Editing an antibody Fv against ribosomal protein L23a

The target was a eukaryotic 60S ribosomal protein L23a, identified by orthology to the human protein.

Target sequence: MMELMLDCIKVRTSVHFYRPKTLKLARNPRYPRKSVPKRDKLDAYAIVKHPLTTESAMKKIEDTNTLVFIVDVHANKPQIKSAVKKLYNIDVQKVNTLVTPHHNKKAYVRLAPDYDALDVANKIGII

Starting heavy chain (HC) and light chain (LC), each numbered sequentially: VH: EVQLVESGGGLVQPKGSLKLSCAASGFDFSSNIFNWVRQAPGKGLEWVARIYVHKKSIVTYYADSVKDRFTISRDDSQSMLYLQMNNLKTEDTAMYYCVRVLNFYWGQGTSVTVSS VL: DIQMTQSPASLSASVGETVTITCRASGNIHRALAWFQQKQGKSPQLLVYNARVLADGVPSRFSGSGSGTQYSLKINSLQPEDFGSYYCQHGYSSSWTFGGGTKLEIK

The two are predicted to dock like this:
């Protein structure tokens, strides 16, 4: 009760007027802001096309705990991370992507430290 | 040009021993994984053994049918893969292939016949 | 161990026909499947890896498909050089497992 009475007195202590906070109301739009439902996301098998089997890709397995995949060009990093996790039951630390001149996307999928990329590569049949 | 050339096959009696070799060229041998695969006459393909280096340690795997009788090994300085076969049996008669796992590159094979 | 069942064991077809060879795994191999062709007296050669990816230099009349436990190799418009033996292989574990093979013969 006494703390509420103290909040009733507002004194300006600065030269610049700062906009006071106002009541926040729930949005009640006059029409739906989405007229069409968003399409379902690409499934994991559509996102991850195949692993890359070049010598440089194989070196990344040992050097940086990283698997290289060819993925759908429209897939984003969160989609790729989720797809790899679902397909191979592994945790992904980081995904970097690169679009190639052949209209493919390379995904450099770095595994969490408790997963060994070489062991996973054995399981997926690229080594 | 990648090449894998097997040698050391021949005729051997049961319970005998034989050492197969695979000479590799045209690629970085030390960073690669190798298998031996065999094919009995008129039969299908059978995996035999695998070898690779991981974290500076040699890792090997064997098919149950050859475990404790066969030893896969490598000499990275000479780019050579080996298969030591001991206590041979007639069912070990086959064409033996050395295979580079990267891109599934097969040698031409060497023939082993185990017969009394 | 995940077993591979390849069918049919043999197949007769004419030049120009389309054929399909199938492999079934006893458990999920996550598209870790390859197809090999072996002509009489030769070593096997890679056709398809990761279930669906054509190896370099393989004609586009070959195609692989499948996921999980069921996989297929399709050969459109058979050519005389396509006759021989075909093997599926999985490398899902540290070991390789081959299917029993399919002998494709000219009718």

All structures and binding effects described here are predictions, and none is an experimental finding.

The first trial introduced LC Y49R, and the binder was predicted to hold the target more firmly. The framework tyrosine had only brushed target H50, P51 and T53. Arginine, long and rich in hydrogen-bond donors, bonded to the P51 backbone and to T53, which probably outweighed the loss of HC contacts with target E55 and E62. This variant became the parent sequence.

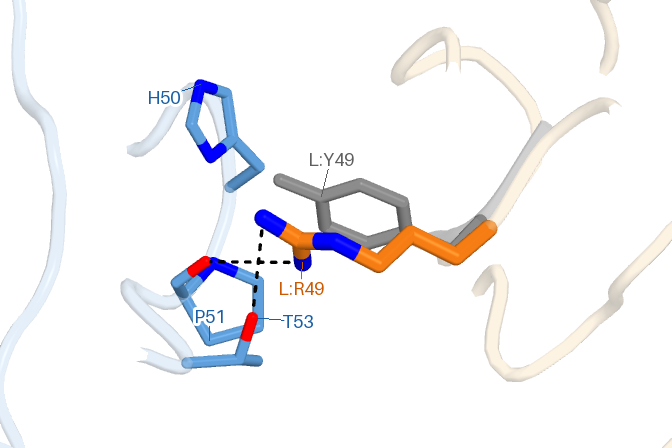
LC Y49R beside target H50, P51 and T53, with the old side chain gray, the new one orange and the target's residues blue. Each close-up shows one of several predicted models, with close polar atoms joined by dashes; the text follows the consensus of the predictions, so the two can differ.

For LC G91T with LC Y92L, predicted affinity fell sharply. In the parent, these CDR-L3 residues lay along the target's C-terminal stretch, LC Y92 resting on I124. The variant could not be placed reliably on the target, and neither edit could be blamed alone. Both were discarded.

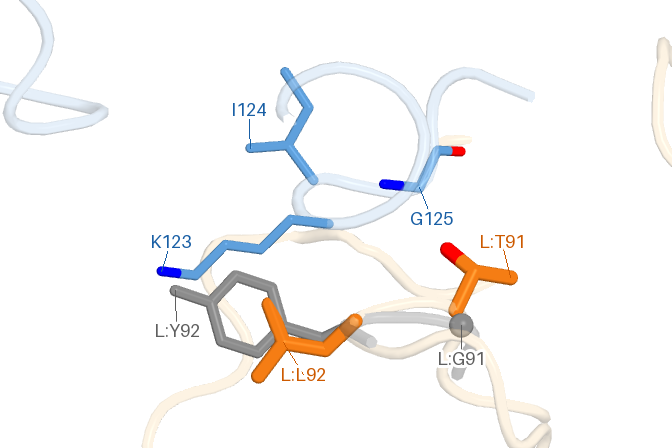
LC G91T and Y92L, overlaid on the parent's pose, with target K123, I124 and G125.

HC N103S together with LC N50I amounted to a large loss in modelled binding. HC N103 in CDR-H3 had hydrogen-bonded to the backbone and side chain of target T53, while LC N50 in CDR-L2 lay against target P51. Serine may have been too short to keep those bonds, but the variant gave no dependable pose in which to check. The parent was retained.

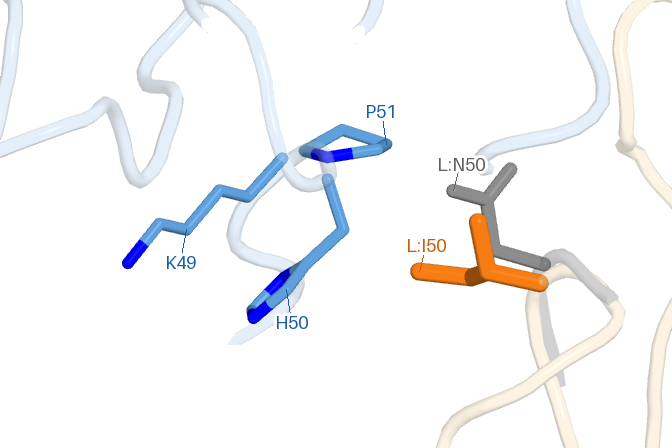
LC N50I near target K49, H50 and P51.

Introduced alone, LC Y92F was a severe setback for predicted binding and was rejected. The edit removed only a hydroxyl, yet the binding arrangement became uncertain. The tyrosine's packing on target I124 did not explain this, since phenylalanine could in principle pack similarly.

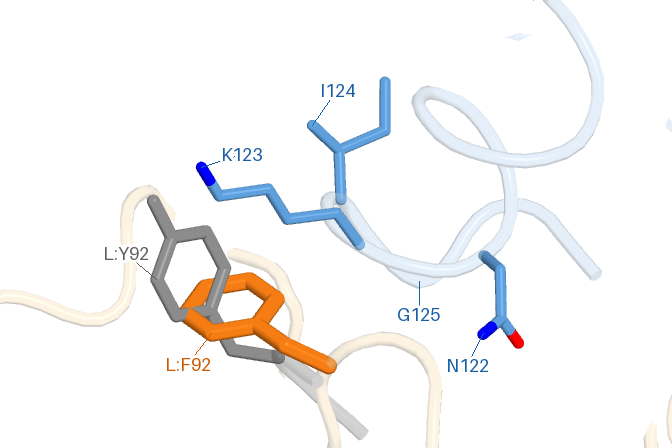
LC Y92F, overlaid on the parent's pose, with target N122, K123, I124 and G125.

The model estimated that HC S31N with HC L102P greatly diminished binding. HC S31 in CDR-H1 had merely grazed target M58, whereas HC L102 in CDR-H3 packed against target T53 and M58. Proline restricts the backbone and may have distorted that loop, although no credible pose emerged and the edits were not separated. Neither was kept.

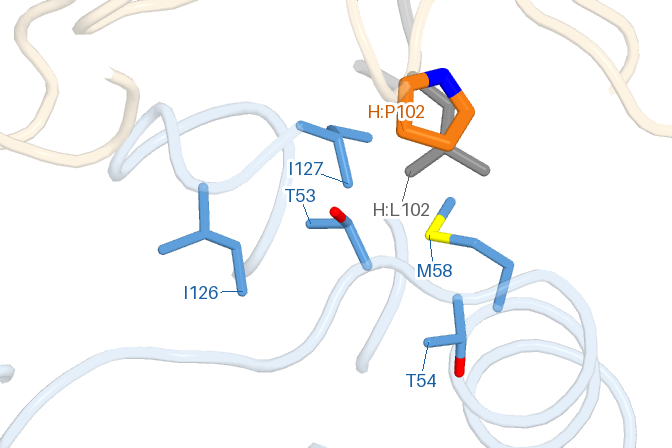
HC L102P among target T53, M58, I126 and I127.

With HC H54T, the computed hold on the target tightened. The CDR-H2 histidine had hydrogen-bonded to target D116 and packed on D116 and L118; threonine kept only the D116 packing. Elsewhere, HC I33 settled against target L118 and HC R50 against N122, while HC D28 came near the like charge of target E62. The smaller residue may have let its neighbors fit more closely against the target's last helix. The edit joined the parent sequence.

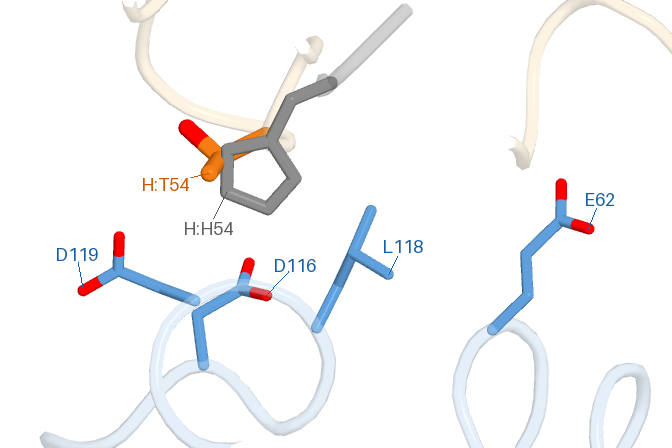
HC H54T near target E62, D116, L118 and D119.

After HC S31T, HC Y52W and LC R31F, predicted affinity went down. HC Y52 in CDR-H2 had packed on target L118, D119 and N122 and hydrogen-bonded to the last two. Tryptophan lost the L118 contact and the bond to N122. In CDR-L1, LC F31 still leaned on target Y45 but could not reproduce the arginine's bond to the V48 backbone. HC T31 made little contact, and the salt bridge between HC R100 and target E55 disappeared. The combined polar losses plausibly accounted for the decline, and the parent stood.

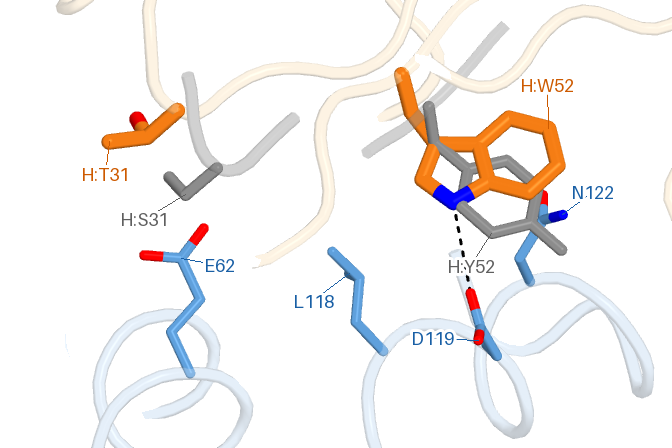
HC Y52W and S31T with target E62, L118, D119 and N122.

The pairing of LC Y92W and LC S93D proved a gain for modelled binding. Tryptophan retained the packing on target I124 and extended to Y88 on another helix. LC D93 kept the serine's backbone-to-backbone hydrogen bond with target K123, a bond that needs no particular side chain. The broader aromatic surface was the likelier contributor, though it was not tested alone. Both edits were carried forward.

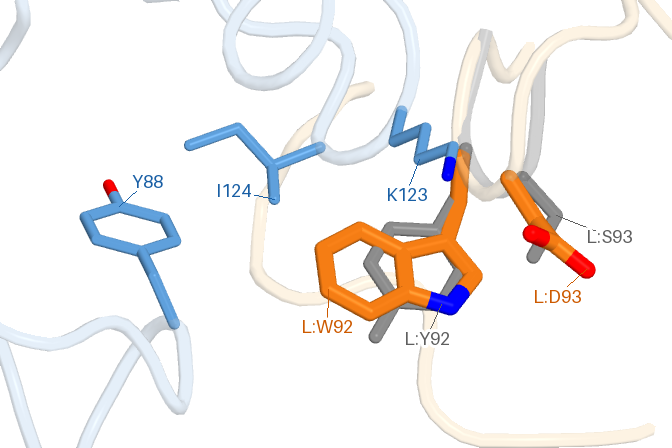
LC Y92W and S93D beside target Y88, K123 and I124.

Made together, HC L102F and LC N50S were an improvement for predicted binding. The leucine had contacted target T53, M58 and I127, whereas phenylalanine lay among M58, I61, L118, A121 and I126, a nonpolar cluster well suited to an aromatic ring. LC S50 largely withdrew from target H50 and P51. Target I127 exchanged its HC I33 contact for packing with HC F104 and LC R49, and LC H30 lost a bond to the target L87 backbone. Filling the cluster seemed the likeliest benefit, but the gain belonged to the pair, and both entered the parent sequence.

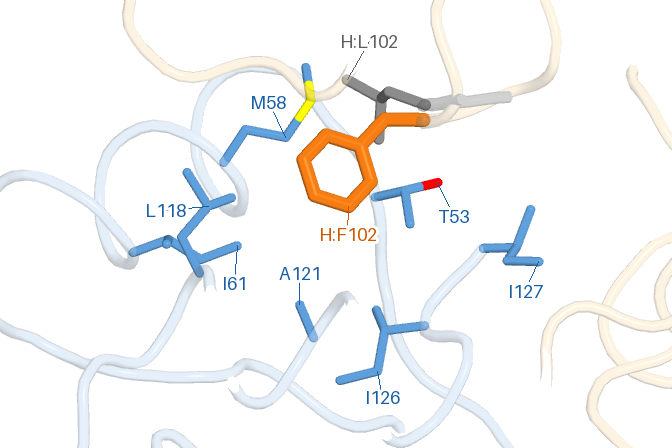
HC L102F among target M58, I61, L118, A121 and I126.

By the model's estimate, HC Y52N with LC R49M weakened binding drastically. Asparagine lacked the ring and reach with which HC Y52 had engaged target L118, D119 and N122. Methionine could not replace the hydrogen bond from LC R49 to the target P51 backbone. Either loss might have mattered, but the complex was too uncertain to tell, and both edits were dropped.

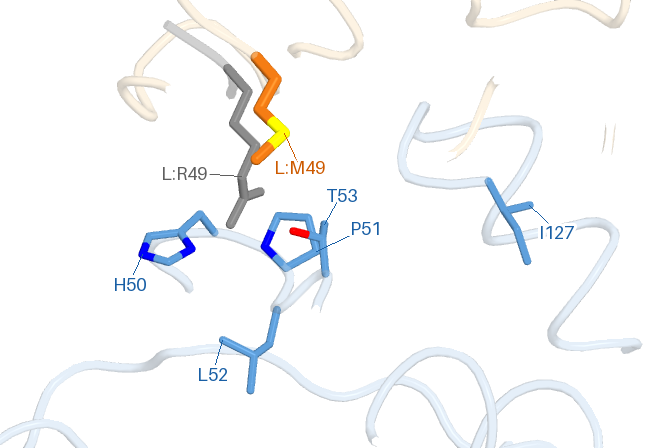
LC R49M near target H50, P51, T53 and I127.

With LC R49Q, LC W92D and LC S94Q, the binder was expected to grip the target far less firmly. LC Q49 bonded to target T53 but gave up P51 and I127. LC D92, small and charged, lost the packing on target Y88 and I124. LC Q94 made no stable contact where serine had bonded to target N122, and the neighboring backbone bond to K123 also vanished. New HC contacts with target T53, D116 and D119 apparently could not compensate, so the parent was unchanged.

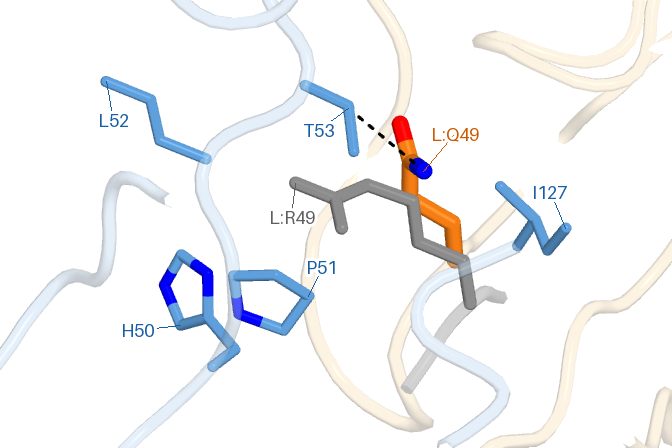
LC R49Q near target H50, P51, T53 and I127.

For HC D28Q, computed affinity stayed about level. Glutamine replaced a like-charge approach to target E62 with a hydrogen bond. This looked favorable chemically, but the CDR-H1 position evidently contributed little, and the edit was not adopted.

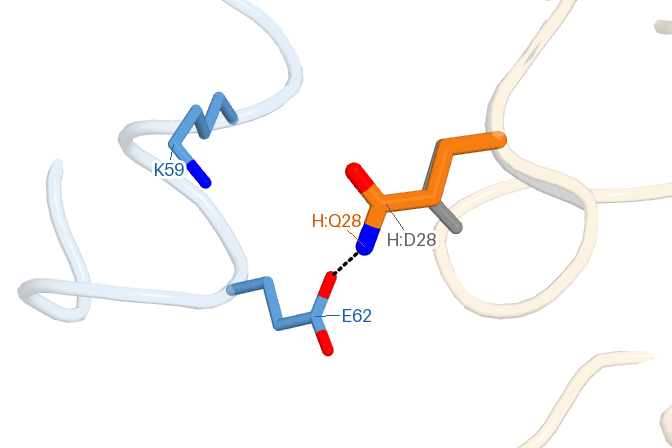
HC D28Q beside target K59 and E62.

The combination of HC F104G, LC A32S and LC G91S counted as a gain for predicted binding. LC A32 had packed on target G125, and LC G91 had only skimmed that region. The new serines hydrogen-bonded to the target backbone, LC S32 at I124 and LC S91 at G125, as small hydroxyl side chains readily can. HC G104 surrendered most of the phenylalanine's contact with target I127, but LC W96 now packed there. The individual contributions were unresolved, and all three edits passed into the parent sequence.

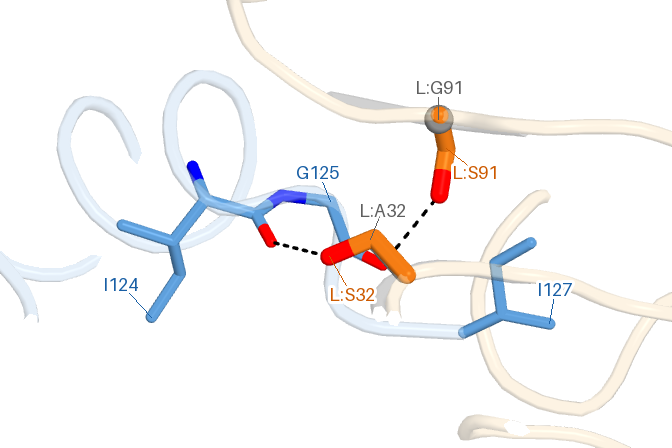
LC G91S and A32S beside target I124, G125 and I127.

Placed in this parent, HC S31K was essentially neutral for modelled binding. Lysine kept the serine's packing on target E62 and added a salt bridge. Exposed charge pairs often gain little over their interactions with water, which may explain the result. The serine was retained.

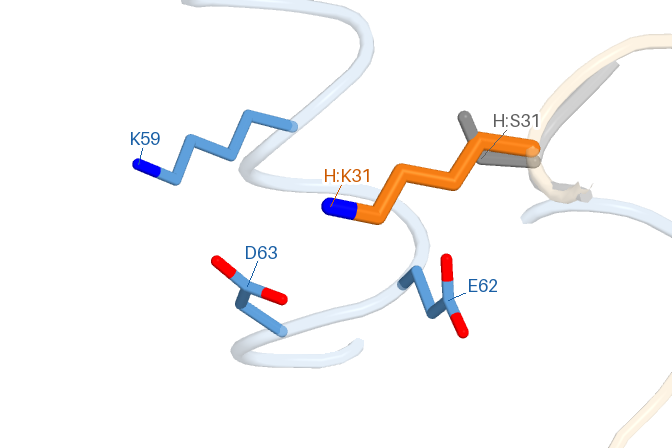
HC S31K near target K59, E62 and D63.

The model estimated that HC Y52D with HC F102R reduced binding severely, and both were rejected. Aspartate put a negative charge where tyrosine had bonded to target D119, and arginine put a positive charge where phenylalanine had filled the nonpolar cluster. Either mismatch could have been disruptive, but no trustworthy pose remained to distinguish them.

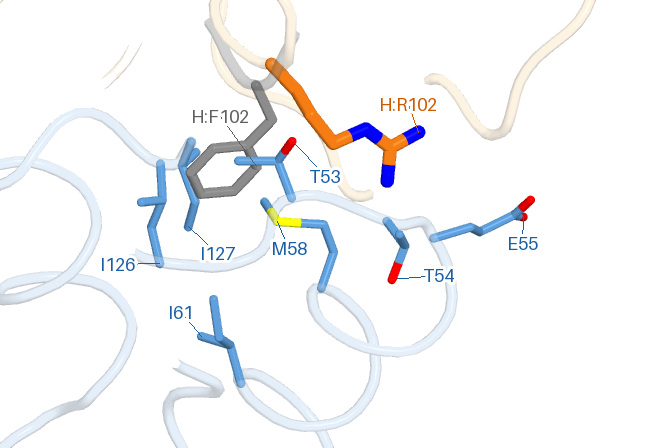
HC F102R among target M58, I61, I126 and I127.

The best design was therefore the last parent sequence, carrying HC H54T, L102F and F104G with LC A32S, Y49R, N50S, G91S, Y92W and S93D. Its interface was modelled with confidence, and its predicted binding was far better than that of the starting design.

Final sequences: VH: EVQLVESGGGLVQPKGSLKLSCAASGFDFSSNIFNWVRQAPGKGLEWVARIYVTKKSIVTYYADSVKDRFTISRDDSQSMLYLQMNNLKTEDTAMYYCVRVFNGYWGQGTSVTVSS VL: DIQMTQSPASLSASVGETVTITCRASGNIHRSLAWFQQKQGKSPQLLVRSARVLADGVPSRFSGSGSGTQYSLKINSLQPEDFGSYYCQHSWDSSWTFGGGTKLEIK

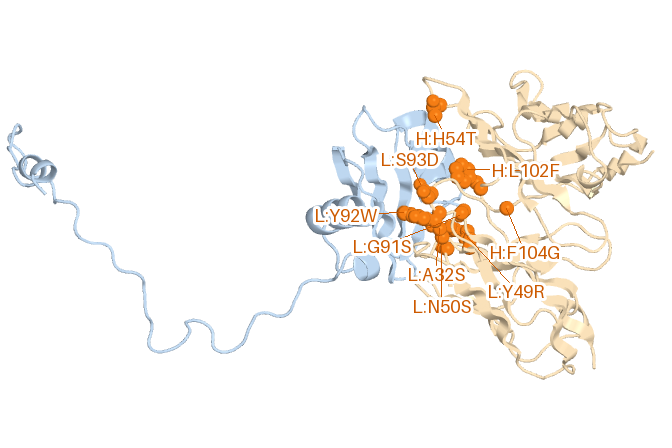
The final complex, with the target pale blue, the binder pale orange and side chains that differ from the start shown as orange spheres.

For this target, the predictions favored aromatic packing surrounded by hydrogen bonds, many of them to the target's backbone. The preferred aromatics were phenylalanine at HC 102 for the cluster around target M58, I61 and L118, tryptophan at LC 92 for Y88 and I124, and tyrosine at HC 52 for L118, D119 and N122. Arginine at LC 49 suited target P51 and I127, serines at LC 32, 91 and 94 suited the stretch from N122 to G125, and threonine was preferred to histidine at HC 54. HC N103 and R100 maintained the polar links to target T53 and E55.

The predictions argued against phenylalanine at LC 92. They also disfavored variants that put charges at the three aromatic sites, placed proline at HC 102, or replaced HC Y52, HC N103 or LC R49, although those edits were tested only in combinations. Adding a hydrogen bond or salt bridge to target E62 from CDR-H1 brought no clear predicted benefit.